# Substitutions in a nanobody designed against a HicB-like antitoxin

The target was a bacterial protein containing a HicB-like antitoxin domain. The site addressed by the nanobody (VHH) comprised a helical face rich in acidic residues, together with neighbouring strands and loops.

Target sequence: MVKVKSLSKKILKYTAIFEPAEEGGYVVSVPALPGCVSQGETFEEAVSMIKDAMEGYLEVLKEEKQEIPQEGPNVVITQISVQNPAVSL

Starting nanobody sequence: AVQLQASGGGFVQPGGSLRLSCAASGFTFSNYAMGWFRQAPGKEREFVSYIGARPGSTYYADSVKGRFTISRDNSKNTVYLQMNSLRAEDTATYYCAKGRPGVHPFTEELVDYWGQGTQVTVSS

Modelled complex:
């Protein structure tokens, strides 16, 4: 019986967070790649720019022989409410 | 040790051109985004442009779009800023900046290392 292991993926996928900027457009970060940041004046530009930044990030990890982070399946993004400690009840 | 040496500044008349260079050493240049910032006397340092590591996507502040072009030559470890159609308001000290891994340096807080700067003066 031949055992076929899962091969390293040629294409990596990461969740990116787009935050609207005051001057228009977006600032973009990638939670699985801590510190990876870019921006764009449109959504489409911001996607292109963060892709460039991600590729640079991953290349540095490869050069430093560090493990490439994998984003787990079924990432959930949600809001959770907490009491504001600066507000008296 | 990371070193960024900016050069190519000088005096120029309005409408003129200058080309700034920033020679880099102490890191694998091709893996990092590079940028330019400027500071006029009495003002905060402001973003001008950045170029990504690969494929080298570029971005410009609105005040310089269409007039300035950022580029890089990885074989010479150098980033350039071609400044055309210069105006009096472009007068400033221009600083080369290196981003952190995976960071396009569009604010001062995102800059890893700064060069010492080169003066550009636009005056009739």
């Amino acid at each position: 019986m031949v055992k076929v292991k899962s091969l390293s993926k040629k294409i990596l996928k990461y969740t990116a967070i787009f935050e609207p900027a005051e001057e228009g457009g977006y600032v973009v970060s990638v939670p699985a790649l801590p510190g990876c940041v870019s921006q764009g004046e449109t959504f489409e530009e911001a996607v292109s720019m963060i892709k460039d930044a991600m590729e640079g990030y991953l290349e540095v990890l490869k050069e430093e022989k560090q493990e490439i982070p994998q984003e787990g399946p079924n990432v959930v993004i949600t809001q959770i409410s907490v009491q504001n400690p600066a507000v008296s009840l | 040790a990371v070193q960024l040496q900016a050069s190519g500044g000088g005096f120029v008349q309005p409408g003129g051109s200058l080309r700034l260079s920033c020679a880099a050493s102490g890191f694998t240049f091709s893996n990092y985004a590079m940028g330019w910032f400027r500071q006029a006397p009495g003002k905060e340092r402001e973003f001008v442009s950045y170029i990504g590591a690969r494929p080298g996507s570029t971005y410009y502040a609105d005040s310089v779009k269409g007039r300035f072009t950022i580029s890089r030559d990885n074989s010479k470890n150098t980033v350039y800023l071609q400044m055309n159609s210069l105006r009096a308001e472009d007068t400033a000290t221009y600083y080369c900046a290196k981003g952190r891994p995976g960071v396009h340096p569009f604010t001062e807080e995102l800059v890893d290392y700064w060069g010492q700067g080169t003066q550009v003066t636009v005056s009739s």

Residues were numbered sequentially along each chain, not by an antibody scheme. All structures were computer models, and the effects on binding were predicted from them rather than measured.

In the starting model, CDR1 lay against target Val60 and Glu63, CDR2 reached from the strand across the helix, and CDR3 met both, including strand residue Val37. Each step modified the parent, meaning the best design up to that point.

## Step 1: G56A + G102A

This pair was predicted to weaken binding greatly and was discarded. In the parent, binder Gly56 (CDR2) grazed target Asp52, and binder Gly102 (CDR3) formed a backbone hydrogen bond with target Val37. The variant could not be placed reliably on the target. Either added methyl group may have caused crowding or restricted its loop.

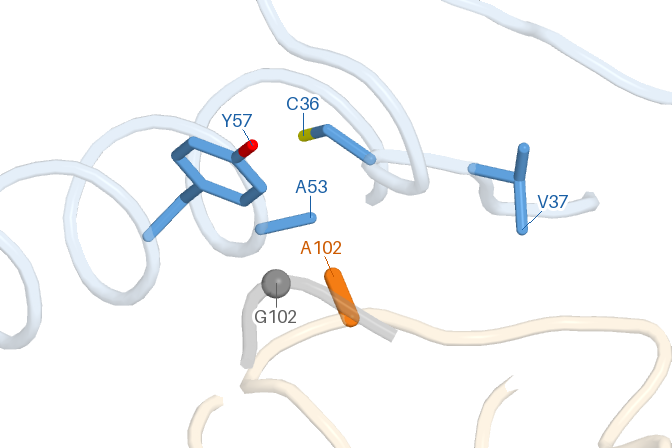
G102A is shown with the old residue in gray, the new one in orange, and target Cys36, Val37, Ala53 and Tyr57 in blue. The close-ups each come from a single predicted structure, whose polar contacts are dashed; the text counts only contacts that most of the models share.

## Step 2: Y50M + P101W

The prediction was strongly deleterious, and the parent was kept. Binder Tyr50 (CDR2) had hydrogen-bonded to target Ser38 and Gln39 and rested on Met49, while binder Pro101 (CDR3) touched target Val60. Methionine lacks the hydroxyl and tryptophan is far bulkier than proline, but without a dependable model of the complex neither could be singled out.

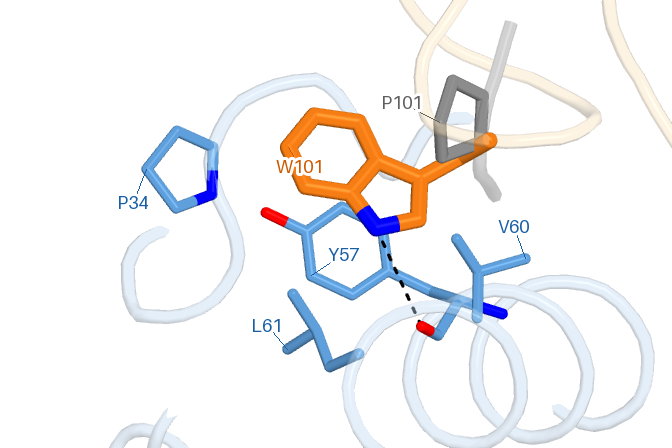
P101W is shown with target Pro34, Tyr57, Val60 and Leu61.

## Step 3: N31Y + P55E

Together these substitutions were predicted to be neutral, and they were not adopted. In CDR1, Tyr31 preserved the asparagine's contact with target Val60 and hydrogen bond to Glu63, added a hydrogen bond to Glu59 and lay against both glutamates. In CDR2, Glu55 made no lasting contact where proline had skimmed the target, and nearby binder Ser57 lost its hold on target Asp52. Gains and losses may have cancelled.

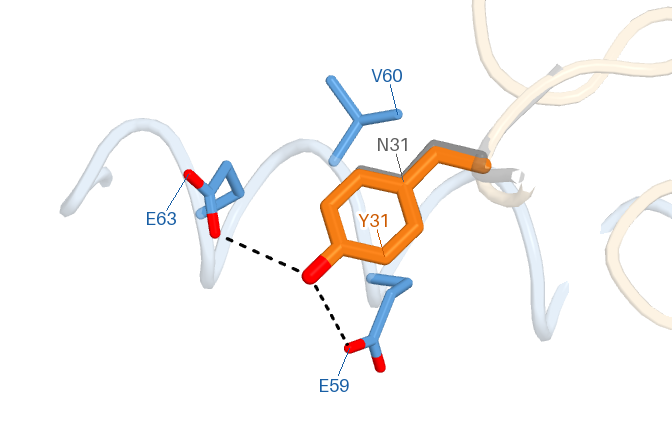
N31Y is shown with target Glu59, Val60 and Glu63.

## Step 4: N31I + G102L

Binding was predicted to weaken sharply, so the parent stood. Isoleucine could not reproduce the side-chain hydrogen bond from binder Asn31 to target Glu63, and leucine added bulk where binder Gly102 met target Val37. No reliable complex emerged to distinguish these explanations.

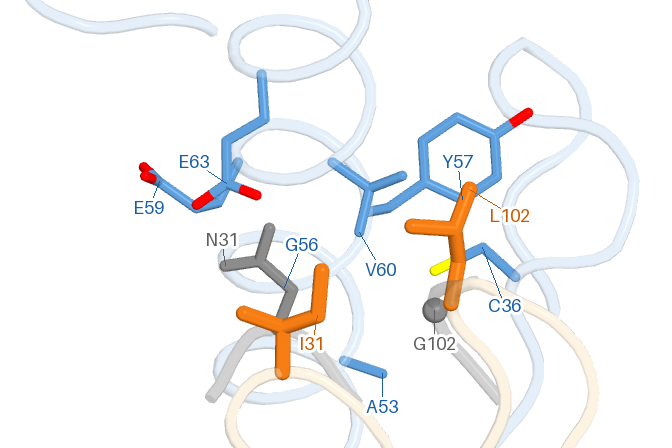
N31I and G102L are shown with target residues including Cys36, Tyr57, Val60 and Glu63.

## Step 5: N31Y

On its own, N31Y was predicted to strengthen binding, and the variant became the parent. The ring lay across target Glu59, Val60 and Glu63, and this broader coverage probably outweighed the lost hydrogen bond to Glu63. Binder Arg54 also exchanged its salt bridge with target Glu59 for a backbone hydrogen bond to Asp52. Comparison with step 3 suggested that P55E had offset the benefit there.

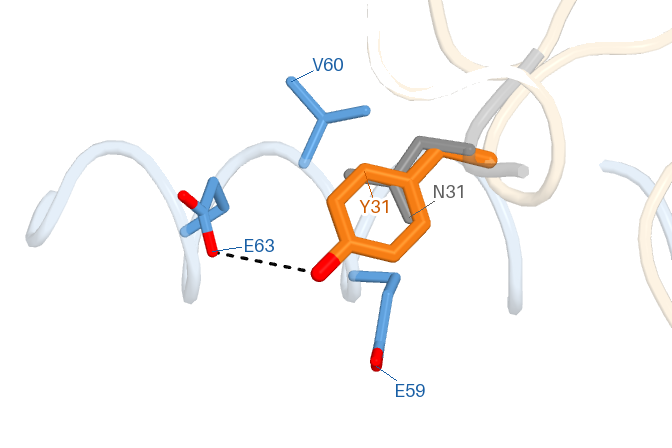
N31Y is shown beside target Glu59, Val60 and Glu63.

## Step 6: Y59H + G102W

This combination was predicted to be highly deleterious and was dropped. Binder Tyr59 (CDR2) had hydrogen-bonded to target Gln39 and Glu41 and touched Glu45. The shorter histidine might not span those residues, and tryptophan at binder position 102 might obstruct the approach to target Val37. The variant's bound arrangement remained uncertain.

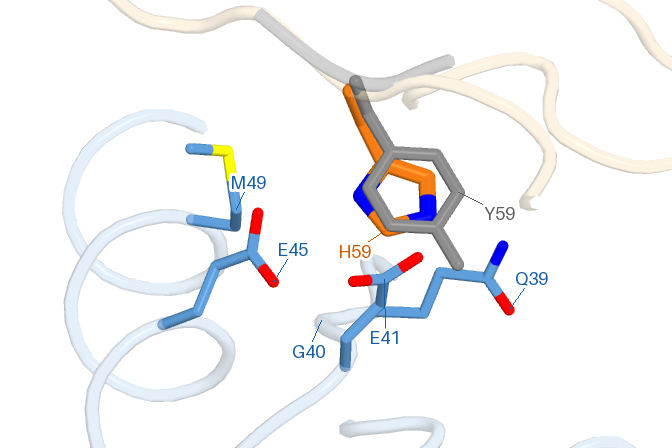
Y59H is shown with target Gln39, Gly40, Glu41, Glu45 and Met49.

## Step 7: S57F + H104Y

Much weaker binding was predicted, leaving the parent unchanged. Binder Ser57 had made only glancing contacts, but His104 (CDR3) had paired with the backbone of target Val37, hydrogen-bonded to Ser38 and Asp52, and nestled against Met49 and Ala53. Tyrosine may have fitted that niche poorly, although no trustworthy complex was obtained and S57F could also have contributed.

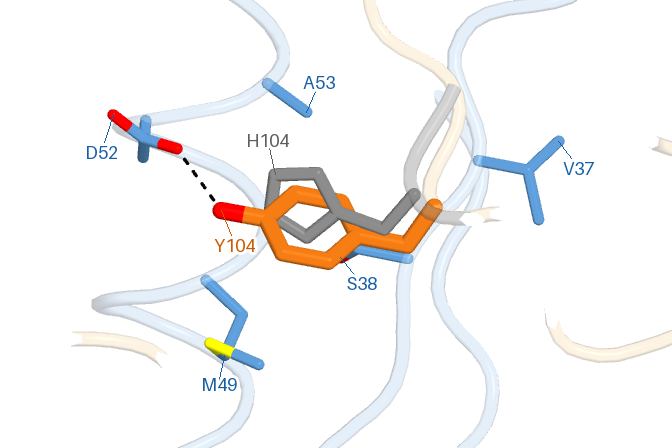
H104Y is shown with target Val37, Ser38, Met49, Asp52 and Ala53.

## Step 8: F106Y

Adding a hydroxyl to this CDR3 ring was predicted to weaken binding, and the parent was retained. Tyr106 still covered target Val37, Ser38 and Gln39 but lacked the phenylalanine's contact with Val27. Binder Leu110 also disengaged from target Val37. Reduced nonpolar contact may have accounted for the penalty in this parent.

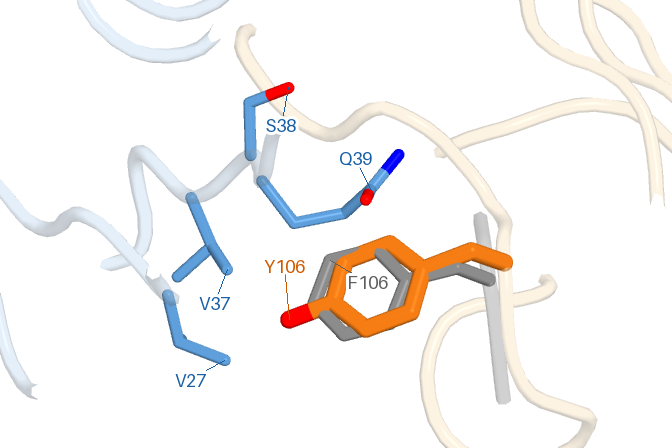
F106Y is shown with target Val27, Val37, Ser38 and Gln39.

## Step 9: P55L + Y59D

The pair was predicted to be severely deleterious and was set aside. Binder Pro55 had made no persistent contact, whereas Tyr59 had engaged target Gln39, Glu41 and Glu45. Aspartate removed the ring and would bring a negative charge near two glutamates. Repulsion was plausible, but the substitution was not tested alone and the variant could not be positioned reliably.

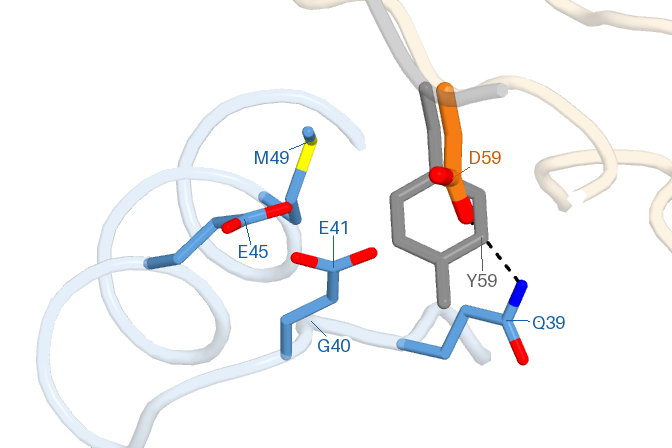
Y59D is shown with target Gln39, Gly40, Glu41, Glu45 and Met49.

## Step 10: A53R + P55E

These CDR2 substitutions were predicted to be beneficial, and both were carried forward. Binder Arg53 kept the alanine's backbone hydrogen bond to target Asp52, and added contact with target Gly56 and a salt bridge to target Glu55. The binder's own Glu55 found no stable partner, and its Tyr59 lost a hydrogen bond to target Gln39. The new contacts suited the acidic helix, though the gain could be assigned only to the pair.

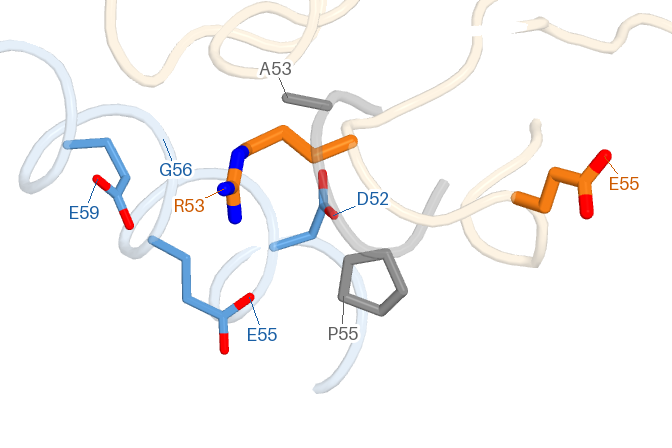
A53R and P55E are shown with target Asp52, Glu55, Gly56 and Glu59.

## Step 11: Y50V + R53H

Predicted binding was essentially unchanged, and the parent remained. Binder Val50 lost the tyrosine's hydrogen bonds to target Ser38 and Gln39 and scarcely reached Met49. Binder His53 gave up the salt bridge to target Glu55 but made additional hydrogen bonds to Asp52. A gain on the helix may have balanced a loss on the strand.

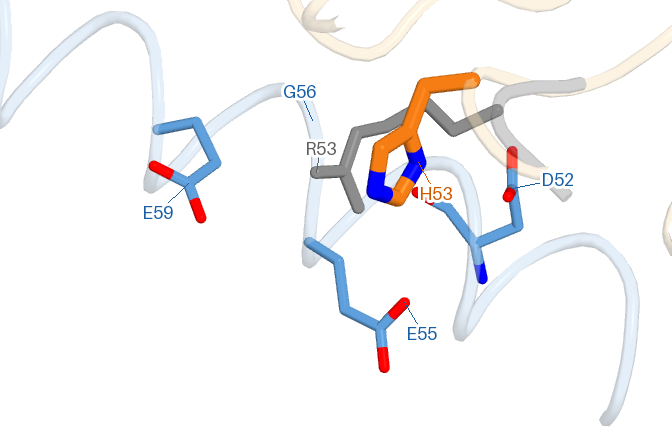
R53H is shown with target Asp52, Glu55, Gly56 and Glu59.

## Step 12: G102L

This single substitution was predicted to weaken binding drastically and was rejected. No credible complex was obtained, so G102L alone sufficed for an effect like that in step 4. The backbone hydrogen bond to target Val37 probably required a close approach or a conformation available only to glycine.

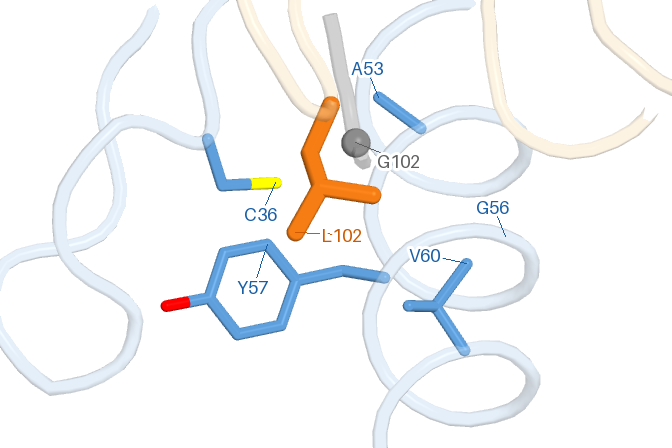
G102L is shown with target Cys36, Ala53, Gly56, Tyr57 and Val60.

## Step 13: S57Q + H104I

A large deleterious effect was predicted, and neither substitution was kept. Binder Ser57 had rested against target Asp52, while binder His104 had hydrogen-bonded to that residue and Ser38. Isoleucine offered neither polar side-chain atoms nor a flat ring. With the binding geometry unresolved, its effect could not be separated from that of the longer glutamine.

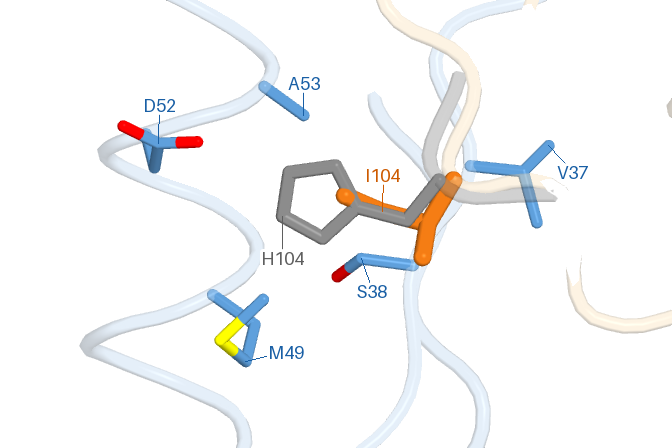
H104I is shown with target Val37, Ser38, Met49, Asp52 and Ala53.

## Step 14: G102R

Arginine here was predicted to weaken binding greatly, so glycine stayed. The parent's backbone pairing with target Val37 gave way to an ill-defined complex. Despite the acidic target, a positive side chain fared like leucine, pointing to a constraint of space or backbone shape.

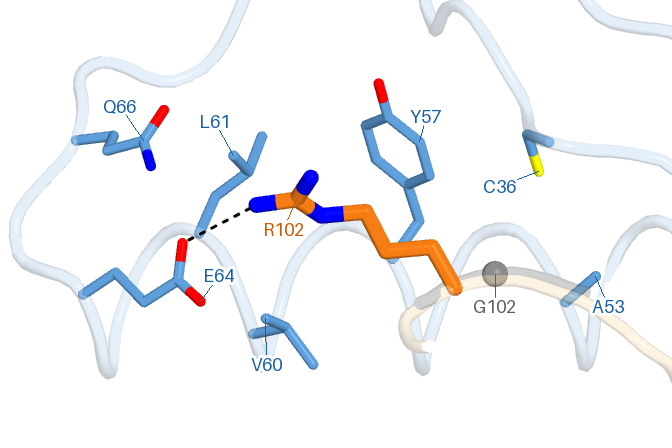
G102R is shown with target residues including Cys36, Tyr57, Leu61 and Glu64.

## Step 15: R53H + F106Y

In combination, these substitutions were predicted to strengthen binding, giving a new parent. Binder His53 retained the backbone hydrogen bond to target Asp52 and contact with target Gly56, but not the salt bridge. Binder Tyr106 again lacked contact with target Val27, while binder Tyr59 gained contact with target Glu45. These contacts did not readily explain the improvement. Since F106Y had been deleterious in an earlier parent, either His53 compensated or the effect depended on context.

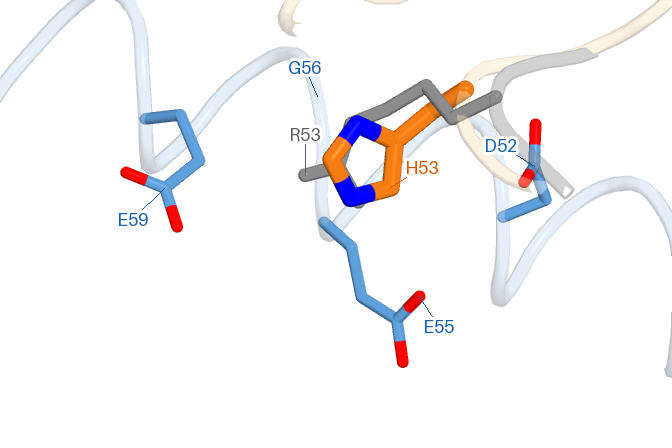
R53H is shown beside target Asp52, Glu55, Gly56 and Glu59.

## Step 16: T28L

This CDR1 substitution was predicted to be deleterious and was not retained. Binder Thr28 had hydrogen-bonded to target Glu63, whereas leucine merely lay against it. A hydroxyl was presumably the better partner for the carboxylate.

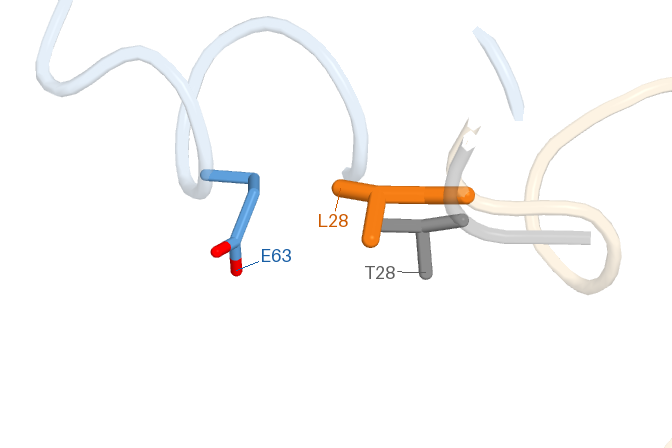
T28L is shown with target Glu63.

## Step 17: Y31F + G102I

Predicted binding weakened steeply, and the parent was kept. Phenylalanine preserved the ring with which binder Tyr31 had covered target Glu59, Val60 and Glu63, yet no convincing complex formed. Given steps 12 and 14, losing binder Gly102 opposite target Val37 was the likelier cause.

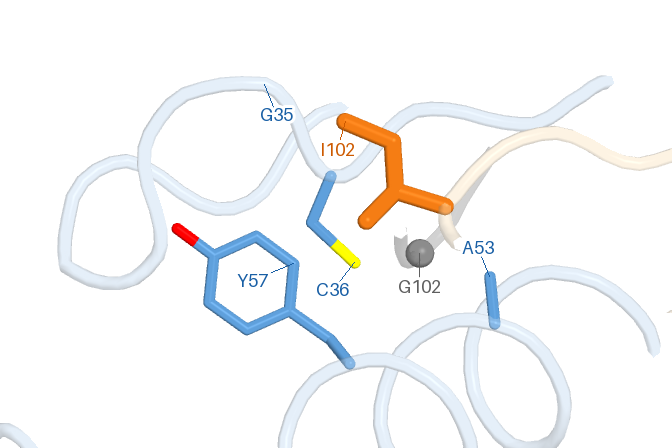
G102I is shown with target Gly35, Cys36, Ala53 and Tyr57.

## Step 18: Y106Q

Glutamine was predicted to be strongly deleterious and was not adopted. It hydrogen-bonded to target Gln39 but lost the ring's contacts with Val37 and Ser38. Binder His104 also lost its backbone bond to target Val37, and new contacts between binder His53 and target Asp52 did not compensate. An aromatic ring may have helped seat CDR3 against the strand.

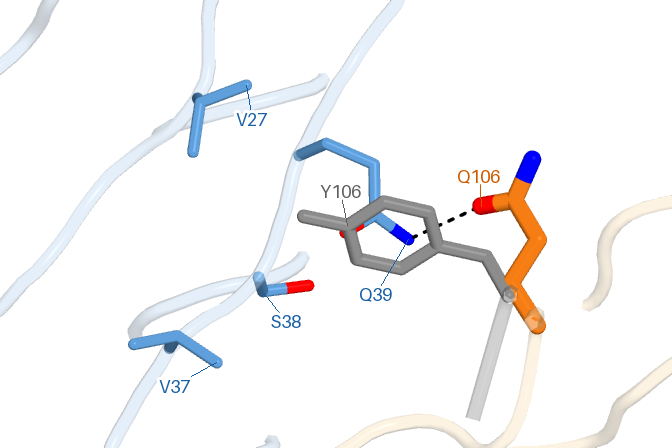
Y106Q is shown with target Val27, Val37, Ser38 and Gln39.

## N31Y + A53H + P55E + F106Y

The best design overall came from step 15 and differed from the start by these four substitutions. Its interface was modelled with confidence, and it was predicted to bind far more strongly than the starting nanobody.

Final nanobody sequence: AVQLQASGGGFVQPGGSLRLSCAASGFTFSYYAMGWFRQAPGKEREFVSYIGHREGSTYYADSVKGRFTISRDNSKNTVYLQMNSLRAEDTATYYCAKGRPGVHPYTEELVDYWGQGTQVTVSS

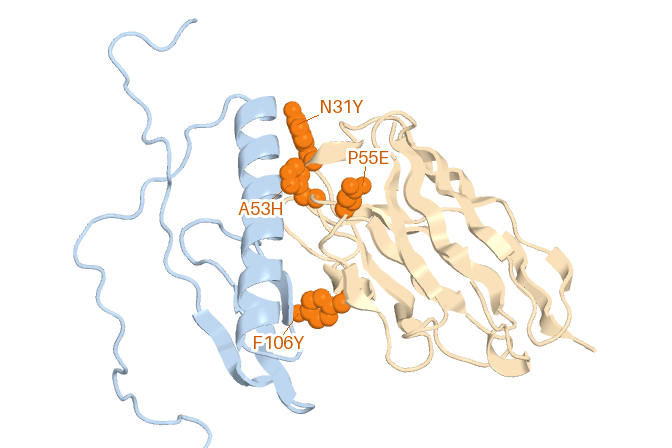
The final complex is shown with the target in pale blue, the binder in pale orange, and the side chains of N31Y, A53H, P55E and F106Y as orange spheres.

## What the predictions favored

Against the target strand, the predictions favored a CDR3 with Gly102 and His104, both paired with the backbone of target Val37, and an aromatic residue at position 106. The histidine also linked target Ser38 and Asp52, although it was only ever replaced alongside binder Ser57. At binder position 106, phenylalanine was preferred in the direct comparison, while tyrosine served well together with His53.

Along the helix, the predictions favored a hydrogen-bonding threonine at binder position 28, facing target Glu63, and a tyrosine at 31, spread over target Glu59, Val60 and Glu63. Improved designs carried arginine or histidine at binder position 53, reaching target Gly56, and a salt bridge from that position was not required. Binder Tyr50 and Tyr59 supplied rings and hydroxyls around target Gln39 and Glu41, though valine at 50 was tolerated alongside R53H. Binder Glu55 showed no benefit of its own.

The predictions argued most clearly against adding a side chain at binder position 102, removing the ring at 106, or trading the hydroxyl at 28 for a nonpolar group. More tentatively, from paired substitutions only, they also disfavored replacing binder His104 or Tyr59.